# Substitutions in a minibinder against the DsbD N-terminal domain

The target was a Solibacteraceae protein containing the N-terminal domain of the thiol:disulfide interchange protein DsbD, and the binder was a 92-residue miniprotein.

Target sequence: MKKIAFAAILTAALMAAPSDPVAWKLQTASAAPVKPGARFNVKLLATVQNGWHLYSMKPMAEGPIATRIWIGDGQPFSLAGGVQAPDPQVVQDPTLGMEVELYEGEAQFTLPVKIAAGTAAGAHALVVSASYQSCNDKICLPPKTVKVEIPVTVAR

Starting binder sequence: NEEGSSEEEKEREEKRKRVMKVLEEYAEVFKRALKKLEEKGEELSEEEKEAKKIIEQALEQQDQLKKMPPGSLVYLALSHKDFVEELKEMLQ

Computed backbone of the complex, before any changes:
């Protein structure tokens, strides 16, 4: 029984507590198979550790690095439109003396995904990448890129 | 490919070097503070436990700073300044 290996992997994803204050989870809206050429939505959830925050997708010339979410090359999946971000908090950043957009707690992004026509039936891995920066009231961590994947079943 | 572009690249690199030097000095403060907190062991206050956790997170990702653009590095240095001064007082 290899359940311990899966549990350890999931526990390693939860290790965001000490070394990475943001944990990411990818979900489909439905477990139903998708047809080649179809479009479907995927939810990407960021869970932010208490006391920490994540910045919005709005780019800034100087200051914190904005969240970026994409589907990398080499997959039958691609974004069919812009990532739909939740409304952020707008707060005054005392370090910059300017407003920044951030998330605390949870932030759920909606990705419109398209699967290439001609994709073979069967199981495929959808891999979503997120680049993000997080801070608390004392420090900021450098930006980090993570990859999150889920299985997607392609219909005949 | 123009002189203005080349001068901007040179100025940006010099800014990066100056900010990285500050952040490396901050990292040395983090290392000394961490060592002191580790020496106290289980007698840490809740505030000291939180500071230790924060320092460990910062040091764990230190190598990633080299990849950041200068404006974002300045932001980090400014964001860390007050905490670094607190740690320096603890180390006295």
């Amino acid at each position: 029984m290899k359940k311990i290996a899966f549990a350890a992997i999931l526990t390693a994803a939860l290790m965001a507590a000490p070394s990475d204050p943001v944990a990411w989870k990818l979900q489909t809206a439905s477990a139903a198979p998708v047809k080649p050429g179809a479009r479907f939505n995927v939810k990407l959830l960021a869970t932010v550790q208490n006391g920490w925050h994540l910045y919005s997708m709005k780019p800034m010339a100087e200051g914190p690095i904005a969240t970026r979410i994409w589907i990398g090359d080499g997959q039958p999946f691609s974004l069919a439109g812009g990532v739909q971000a939740p409304d952020p908090q707008v707060v005054q950043d005392p370090t910059l003396g300017m407003e920044v957009e951030l998330y605390e707690g949870e932030a759920q992004f909606t990705l419109p995904v398209k699967i290439a026509a001609g994709t073979a039936a069967g199981a495929h891995a959808l891999v979503v990448s997120a680049s993000y920066q997080s801070c608390n009231d004392k420090i900021c961590l450098p930006p980090k890129t993570v990859k999150v994947e889920i299985p997607v079943t392609v219909a005949r | 490919n123009e002189e203005g572009s080349s001068e901007e690249e040179k100025e940006r690199e010099e800014k990066r070097k100056r900010v990285m030097k500050v952040l490396e000095e901050y990292a040395e403060v983090f290392k000394r503070a961490l060592k002191k907190l580790e020496e106290k062991g289980e007698e840490l206050s809740e505030e000291e436990k939180e500071a230790k956790k924060i320092i460990e997170q910062a040091l764990e990702q230190q190598d990633q700073l080299k990849k950041m653009p200068p404006g974002s590095l300045v932001y980090l240095a400014l964001s860390h300044k007050d905490f670094v001064e607190e740690l320096k007082e603890m180390l006295q």

The site consisted mostly of target loops, notably Ser19 to Pro21, Glu62 to Ile65, Thr95 and Leu96, and the largely nonpolar run from Ile139 to Pro143. The binder's second and third helices supplied most of the starting contacts. Every structure and outcome below was computed, and none was measured experimentally. Each mutant was made from the running best and compared with it.

## 1. Lys15Arg

Lys15Arg, in the binder's first helix, lowered predicted affinity. Lysine had formed a salt bridge with target Glu62, whereas arginine kept the charge but found no stable partner. Binder Gln64 and Met68 also left target Pro142, and Met68 reached target Ile65, so the loss could not be assigned to the bridge alone.

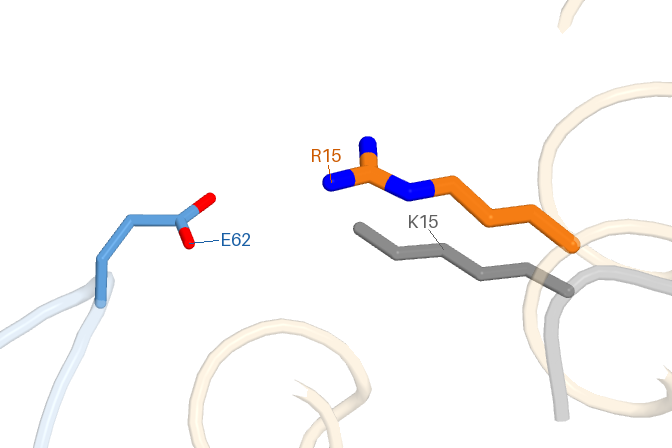
Lys15Arg beside target Glu62, with the old side chain gray, the new one orange and target residues blue. Dashes in these pictures mark polar contacts in a single prediction; only those that persist from model to model count as bonds in the text.

## 2. Tyr75Leu

The Tyr75Leu mutant, altered in the third helix, underperformed in silico by a wide margin. Tyrosine had lain against target Gly63, Pro64, Thr95, Leu96 and Cys140 while hydrogen bonding to target Tyr55 and Asp93. With leucine, the binder could not be placed reliably. The shorter side chain probably failed to fill this pocket, and it had no hydroxyl for the polar partners.

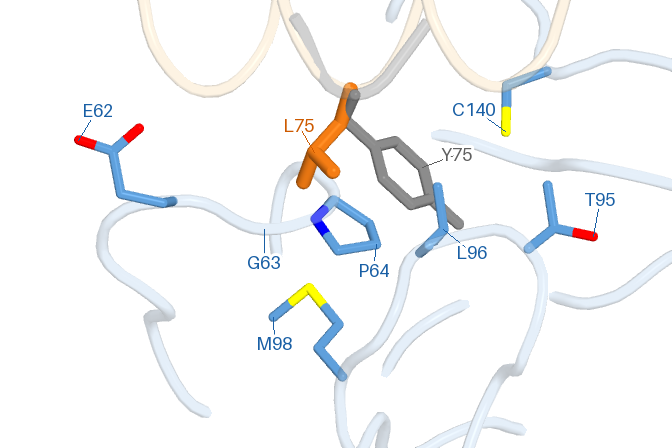
Tyr75Leu among target Gly63, Pro64, Thr95, Leu96 and Cys140.

## 3. Phe30Leu

With Phe30Leu in the first helix, predicted affinity was much lower. Phenylalanine had only grazed target Ile139, yet the mutant had no dependable binding position. So marginal a contact did not explain the loss; the ring may have supported the binder's own helix packing.

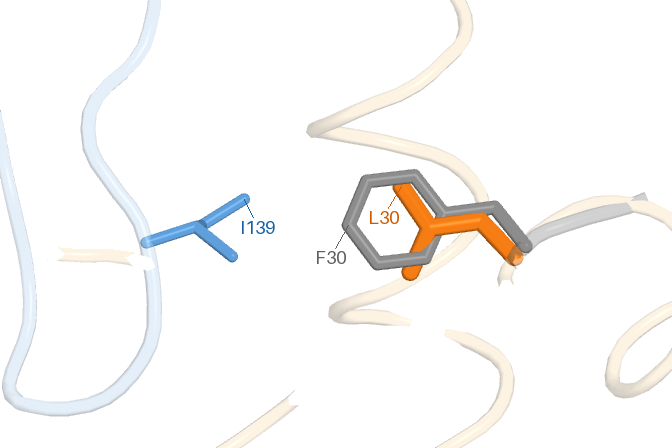
Phe30Leu near target Ile139, overlaid on the earlier pose.

## 4. Gln61Tyr and Phe83Trp

Combining Gln61Tyr in the second helix with Phe83Trp in the third made predicted affinity far lower. Glutamine had hydrogen bonded to the backbone of target Ser19 and touched target Pro142, while phenylalanine had rested on target Lys138 and Ile139. The mutant's placement was uncertain. Either larger side chain could have crowded the interface, but their effects were not separated.

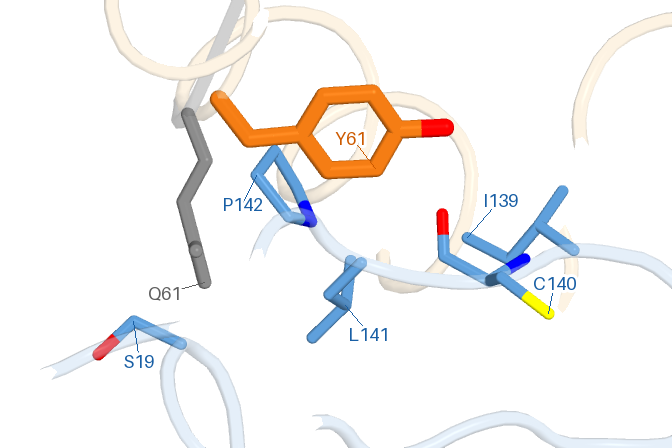
Gln61Tyr near target Ser19, Leu141 and Pro142, overlaid on the earlier pose.

## 5. Phe83Asp

Phe83Asp heavily underperformed in silico. The ring that had covered target Lys138 and Ile139 became a small carboxylate, and no credible complex emerged. Although aspartate might in principle pair with the lysine, it was probably a poor neighbor for the nonpolar isoleucine.

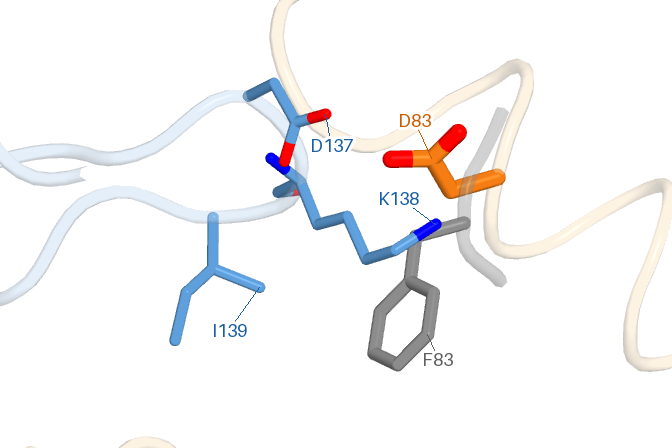
Phe83Asp near target Asp137, Lys138 and Ile139, overlaid on the earlier pose.

## 6. Phe30Tyr

The Phe30Tyr mutant outperformed the starting design in silico and became the running best. Tyrosine, like phenylalanine, only brushed target Ile139, but the binder shifted. Binder Ser79 now touched Ile139 and hydrogen bonded to the backbone of target Cys140, and binder Met68 reached target Ile65. Binder Gln64, Leu65 and Met68 lost target Pro142. The benefit therefore appeared indirect, and together with the leucine result it suggested a preference for an aromatic ring here.

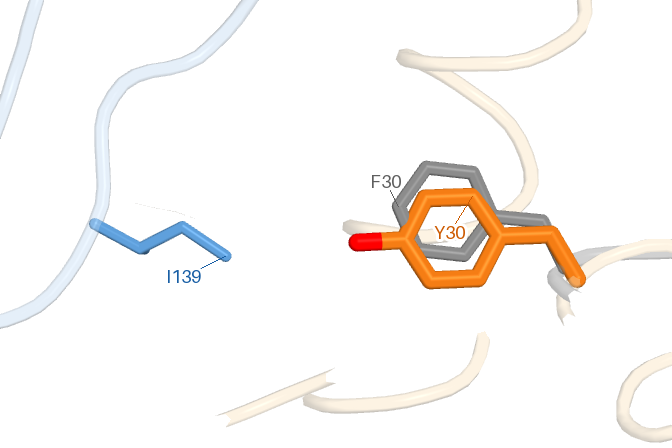
Phe30Tyr near target Ile139, with the earlier binder overlaid on the new pose.

## 7. Leu76Ala and Phe83Leu

Predicted affinity was sharply lower when Leu76Ala and Phe83Leu were introduced together in the third helix. Leucine had contacted target Cys140 and phenylalanine target Ile139; with both side chains made smaller, the pose became unreliable. Lost nonpolar coverage of this loop was a plausible cause, though this mutant could not apportion it.

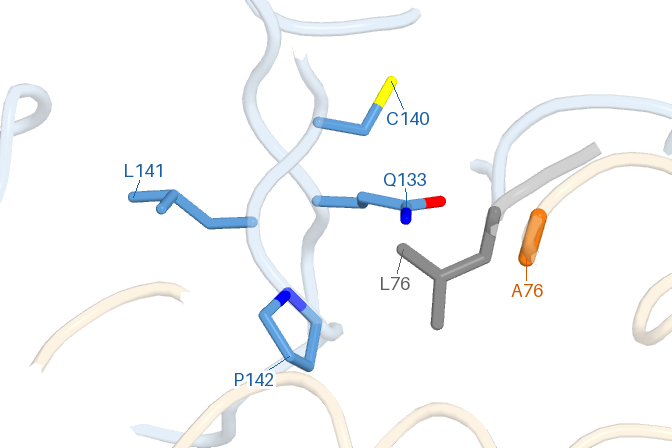
Leu76Ala near target Cys140, Leu141 and Pro142, overlaid on the earlier pose.

## 8. Met68Leu

Met68Leu, in the loop between the second and third helices, underperformed in silico. Methionine had spanned target Ile65 and Pro143, whereas leucine reached only Pro143 and the binder moved. A long, flexible, nonpolar side chain may have fitted this edge better than a shorter, branched one.

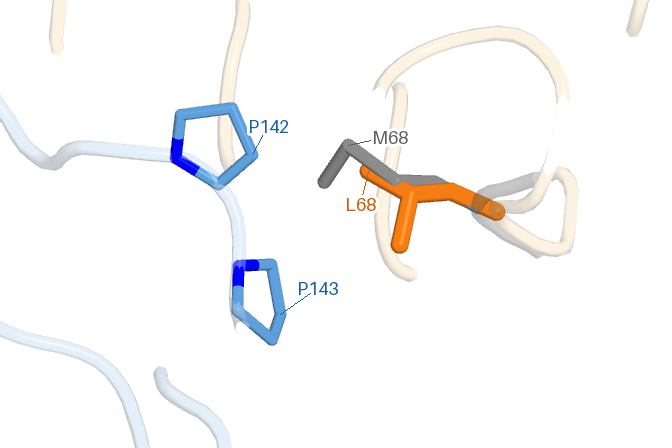
Met68Leu near target Pro142 and Pro143, with the earlier binder overlaid on the new pose.

## 9. Ser79Phe

For Ser79Phe, in the third helix, predicted affinity was lower. Serine had touched target Ile139 and Cys140 and hydrogen bonded to the Cys140 backbone. Phenylalanine lost that bond, spread onto target Thr95, Cys135 and Lys138, and shifted the binder. The broader contact did not compensate, suggesting that a small polar residue better suited this close approach to the target backbone.

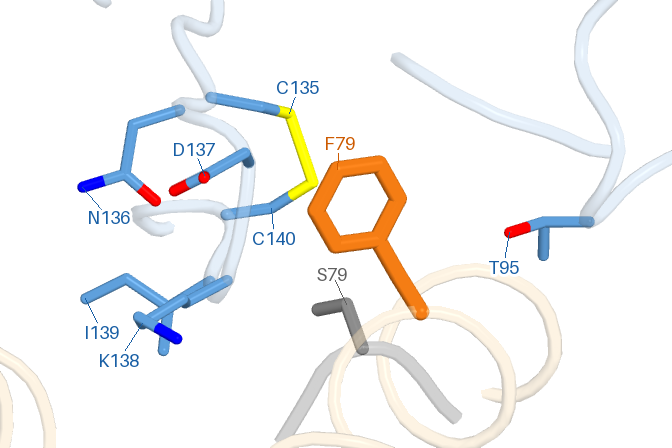
Ser79Phe with target Thr95 and the stretch from Cys135 to Cys140.

## 10. Met68Arg

The Met68Arg mutant had far lower predicted affinity. Methionine's contacts with target Ile65 and Pro143 gave way to a complex with no trustworthy arrangement. Arginine offered length, but its charged tip was probably ill suited to these nonpolar partners.

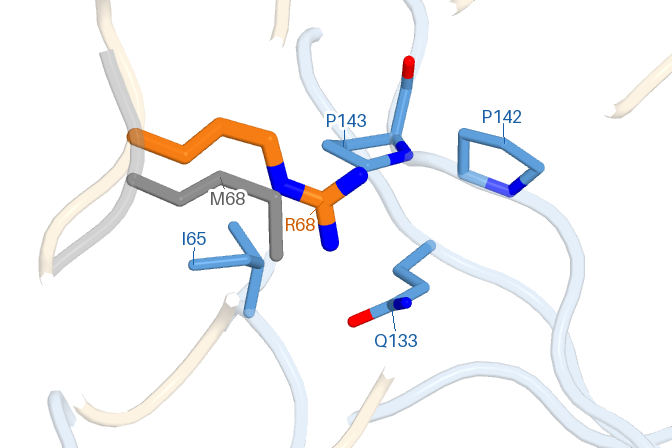
Met68Arg near target Ile65, Pro142 and Pro143, overlaid on the earlier pose.

## 11. Leu76Ala

On its own, Leu76Ala greatly underperformed in silico. Alanine was presumably too short to replace leucine against target Cys140, and the binder again lacked a well-defined position. This substitution was thus sufficient for a loss like that of mutant 7, leaving the effect of Phe83Leu unknown.

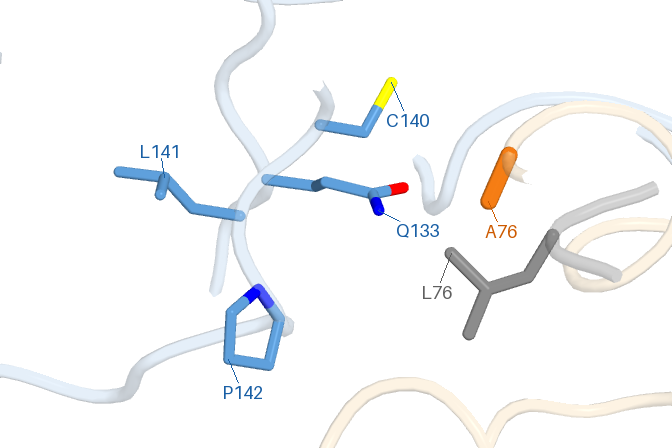
Leu76Ala near target Gln133, Cys140, Leu141 and Pro142.

## 12. Lys15Asn

Lys15Asn left predicted affinity essentially unchanged and was not kept. In the running best, lysine only skimmed target Glu62, and asparagine made no lasting contact, so a positive charge here appeared dispensable. Binder Met68 also lost target Ile65 while binder Leu65 regained target Pro142, which suggested that the Ile65 contact was not essential.

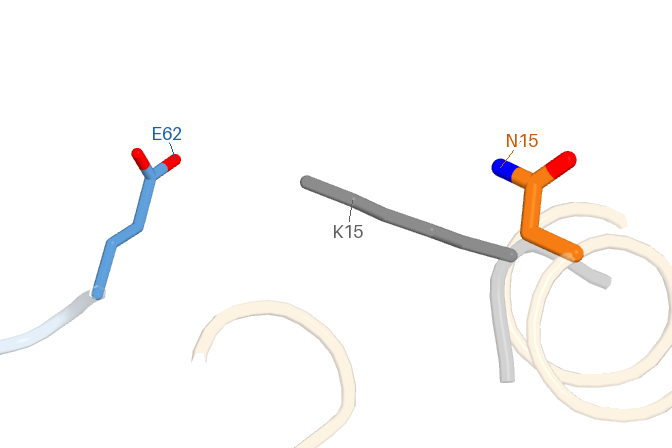
Lys15Asn beside target Glu62.

## 13. Glu50Leu

Substituting Glu50Leu in the second helix gave much lower predicted affinity. Glutamate had had no regular target partner, while leucine contacted target Leu10, in the hydrophobic N-terminal stretch outside the main site. The added contact did not account for the loss, although a new nonpolar patch might have encouraged a less favorable arrangement.

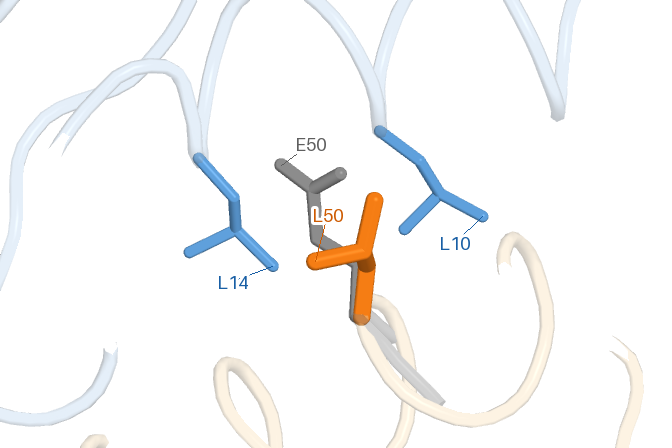
Glu50Leu near target Leu10 and Leu14, with the earlier binder overlaid on the new pose.

## 14. Ala58Ile

The Ala58Ile mutant, altered in the second helix, strongly outperformed the running best in silico and replaced it. Alanine had scarcely reached target Pro142. Isoleucine sat against the proline ring, and binder Leu65 regained contact with it too. The larger nonpolar side chain probably filled a gap beside an already occupied part of the site.

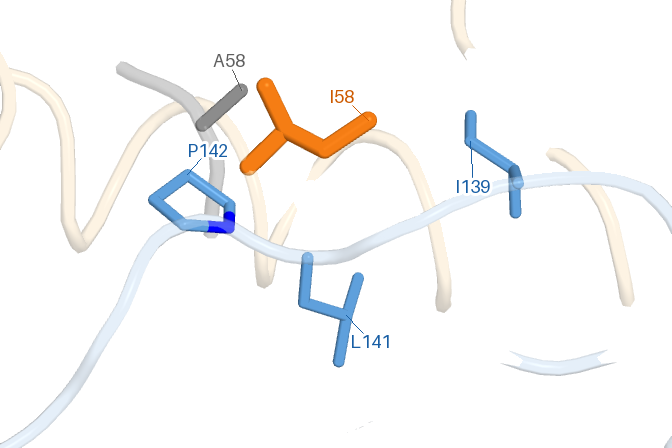
Ala58Ile with target Ile139, Leu141 and Pro142.

## 15. Lys53Arg and Gln61Arg

Predicted affinity was higher with Lys53Arg and Gln61Arg, both in the second helix, and the pair was carried forward. Position 53 remained peripheral, trading a glancing contact with target Ala17 for one with target Ser19. Gln61 had touched target Pro142 and Lys144. Arg61 kept those contacts, added target Leu141, hydrogen bonded to the Pro142 backbone and formed a salt bridge with target Asp20. These interactions may have outweighed the nearby positive charge of Lys144, but neither substitution was tested alone.

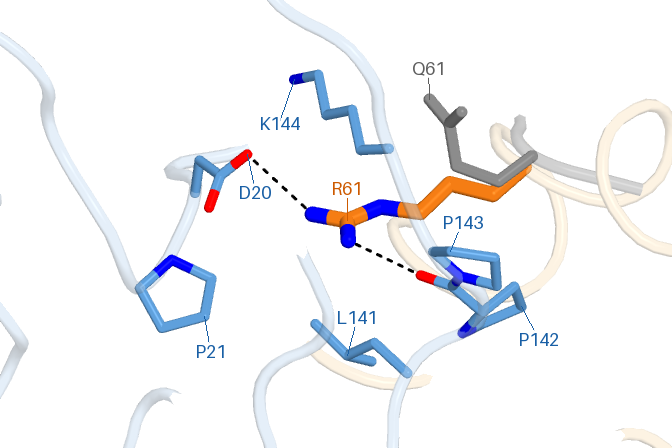
Gln61Arg with target Asp20, Leu141, Pro142 and Lys144.

## 16. Lys15Arg and Glu42Asp

The mutant carrying Lys15Arg and the loop substitution Glu42Asp performed on a par with the running best in silico and was not retained. Position 15 went from no stable contact to a faint one with target Glu62, and position 42 engaged the target in neither form. Both substitutions preserved charge away from the center of the interface, consistent with the neutral result.

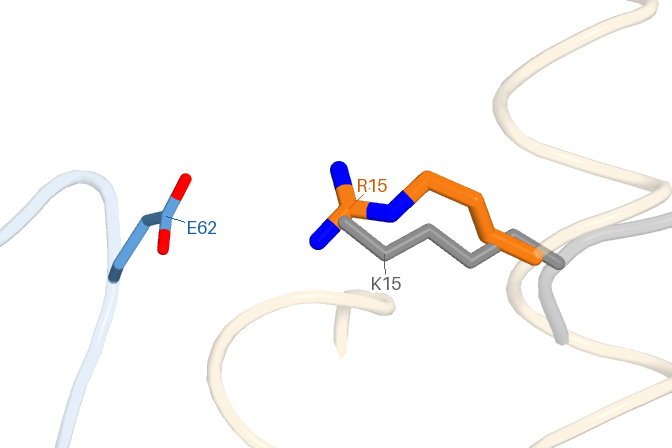
Lys15Arg, from the double mutant, beside target Glu62.

## 17. Lys15Arg

With Lys15Arg alone, predicted affinity was about the same, and the running best stood. Arginine formed a salt bridge with target Glu62 that lysine had lacked, while binder Gln57 lost its hydrogen bond to the backbone of target Ser19. The substitution had been unfavorable in the starting design, so its effect apparently depended on the surrounding sequence.

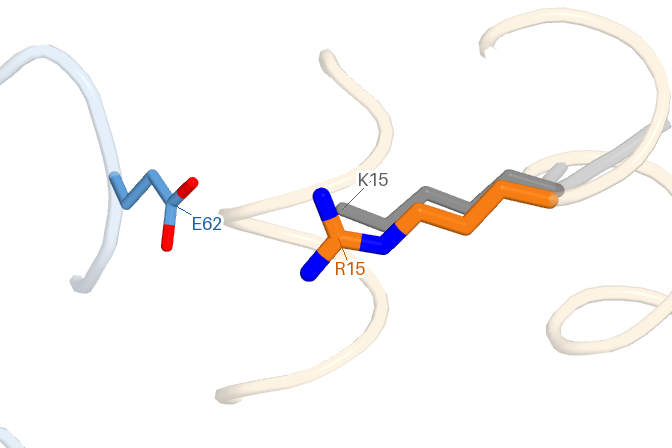
Lys15Arg, as a single substitution, beside target Glu62.

## Final design

The best design overall was mutant 15, carrying Phe30Tyr, Lys53Arg, Ala58Ile and Gln61Arg. Its predicted affinity was far higher than that of the starting design, and its interface was modelled with confidence.

Final binder sequence: NEEGSSEEEKEREEKRKRVMKVLEEYAEVYKRALKKLEEKGEELSEEEKEAKRIIEQILERQDQLKKMPPGSLVYLALSHKDFVEELKEMLQ

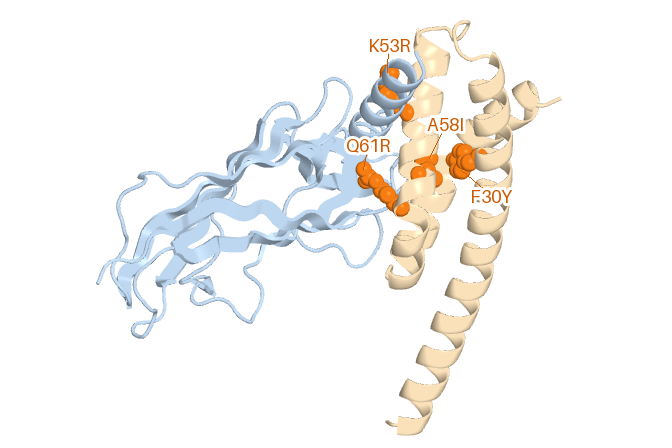
The final complex, with the target pale blue, the binder pale orange and side chains that differ from the start as orange spheres.

## What the predictions favored

The predictions favored close nonpolar coverage of the target loop from Ile139 to Pro143. On the binder, this meant isoleucine at 58 against target Pro142, leucine at 76 against target Cys140, phenylalanine at 83 against target Ile139, and methionine at 68 against target Pro143. Behind the interface, binder position 30 favored an aromatic ring, tyrosine above phenylalanine.

The favored polar groups had specific partners. Binder Tyr75 filled the pocket beside target Pro64 and Leu96 and hydrogen bonded to target Asp93, while the small Ser79 bonded to the backbone of target Cys140. Binder Arg61, beneficial as tested together with Arg53, reached target Asp20.

The predictions argued against shrinking binder positions 75 or 76, placing arginine at 68 or aspartate at 83, adding a bulky ring at 79, or putting leucine at 30, 50 or 68. Extra contact was not enough by itself, and a salt bridge from binder position 15 to target Glu62 offered no consistent predicted gain.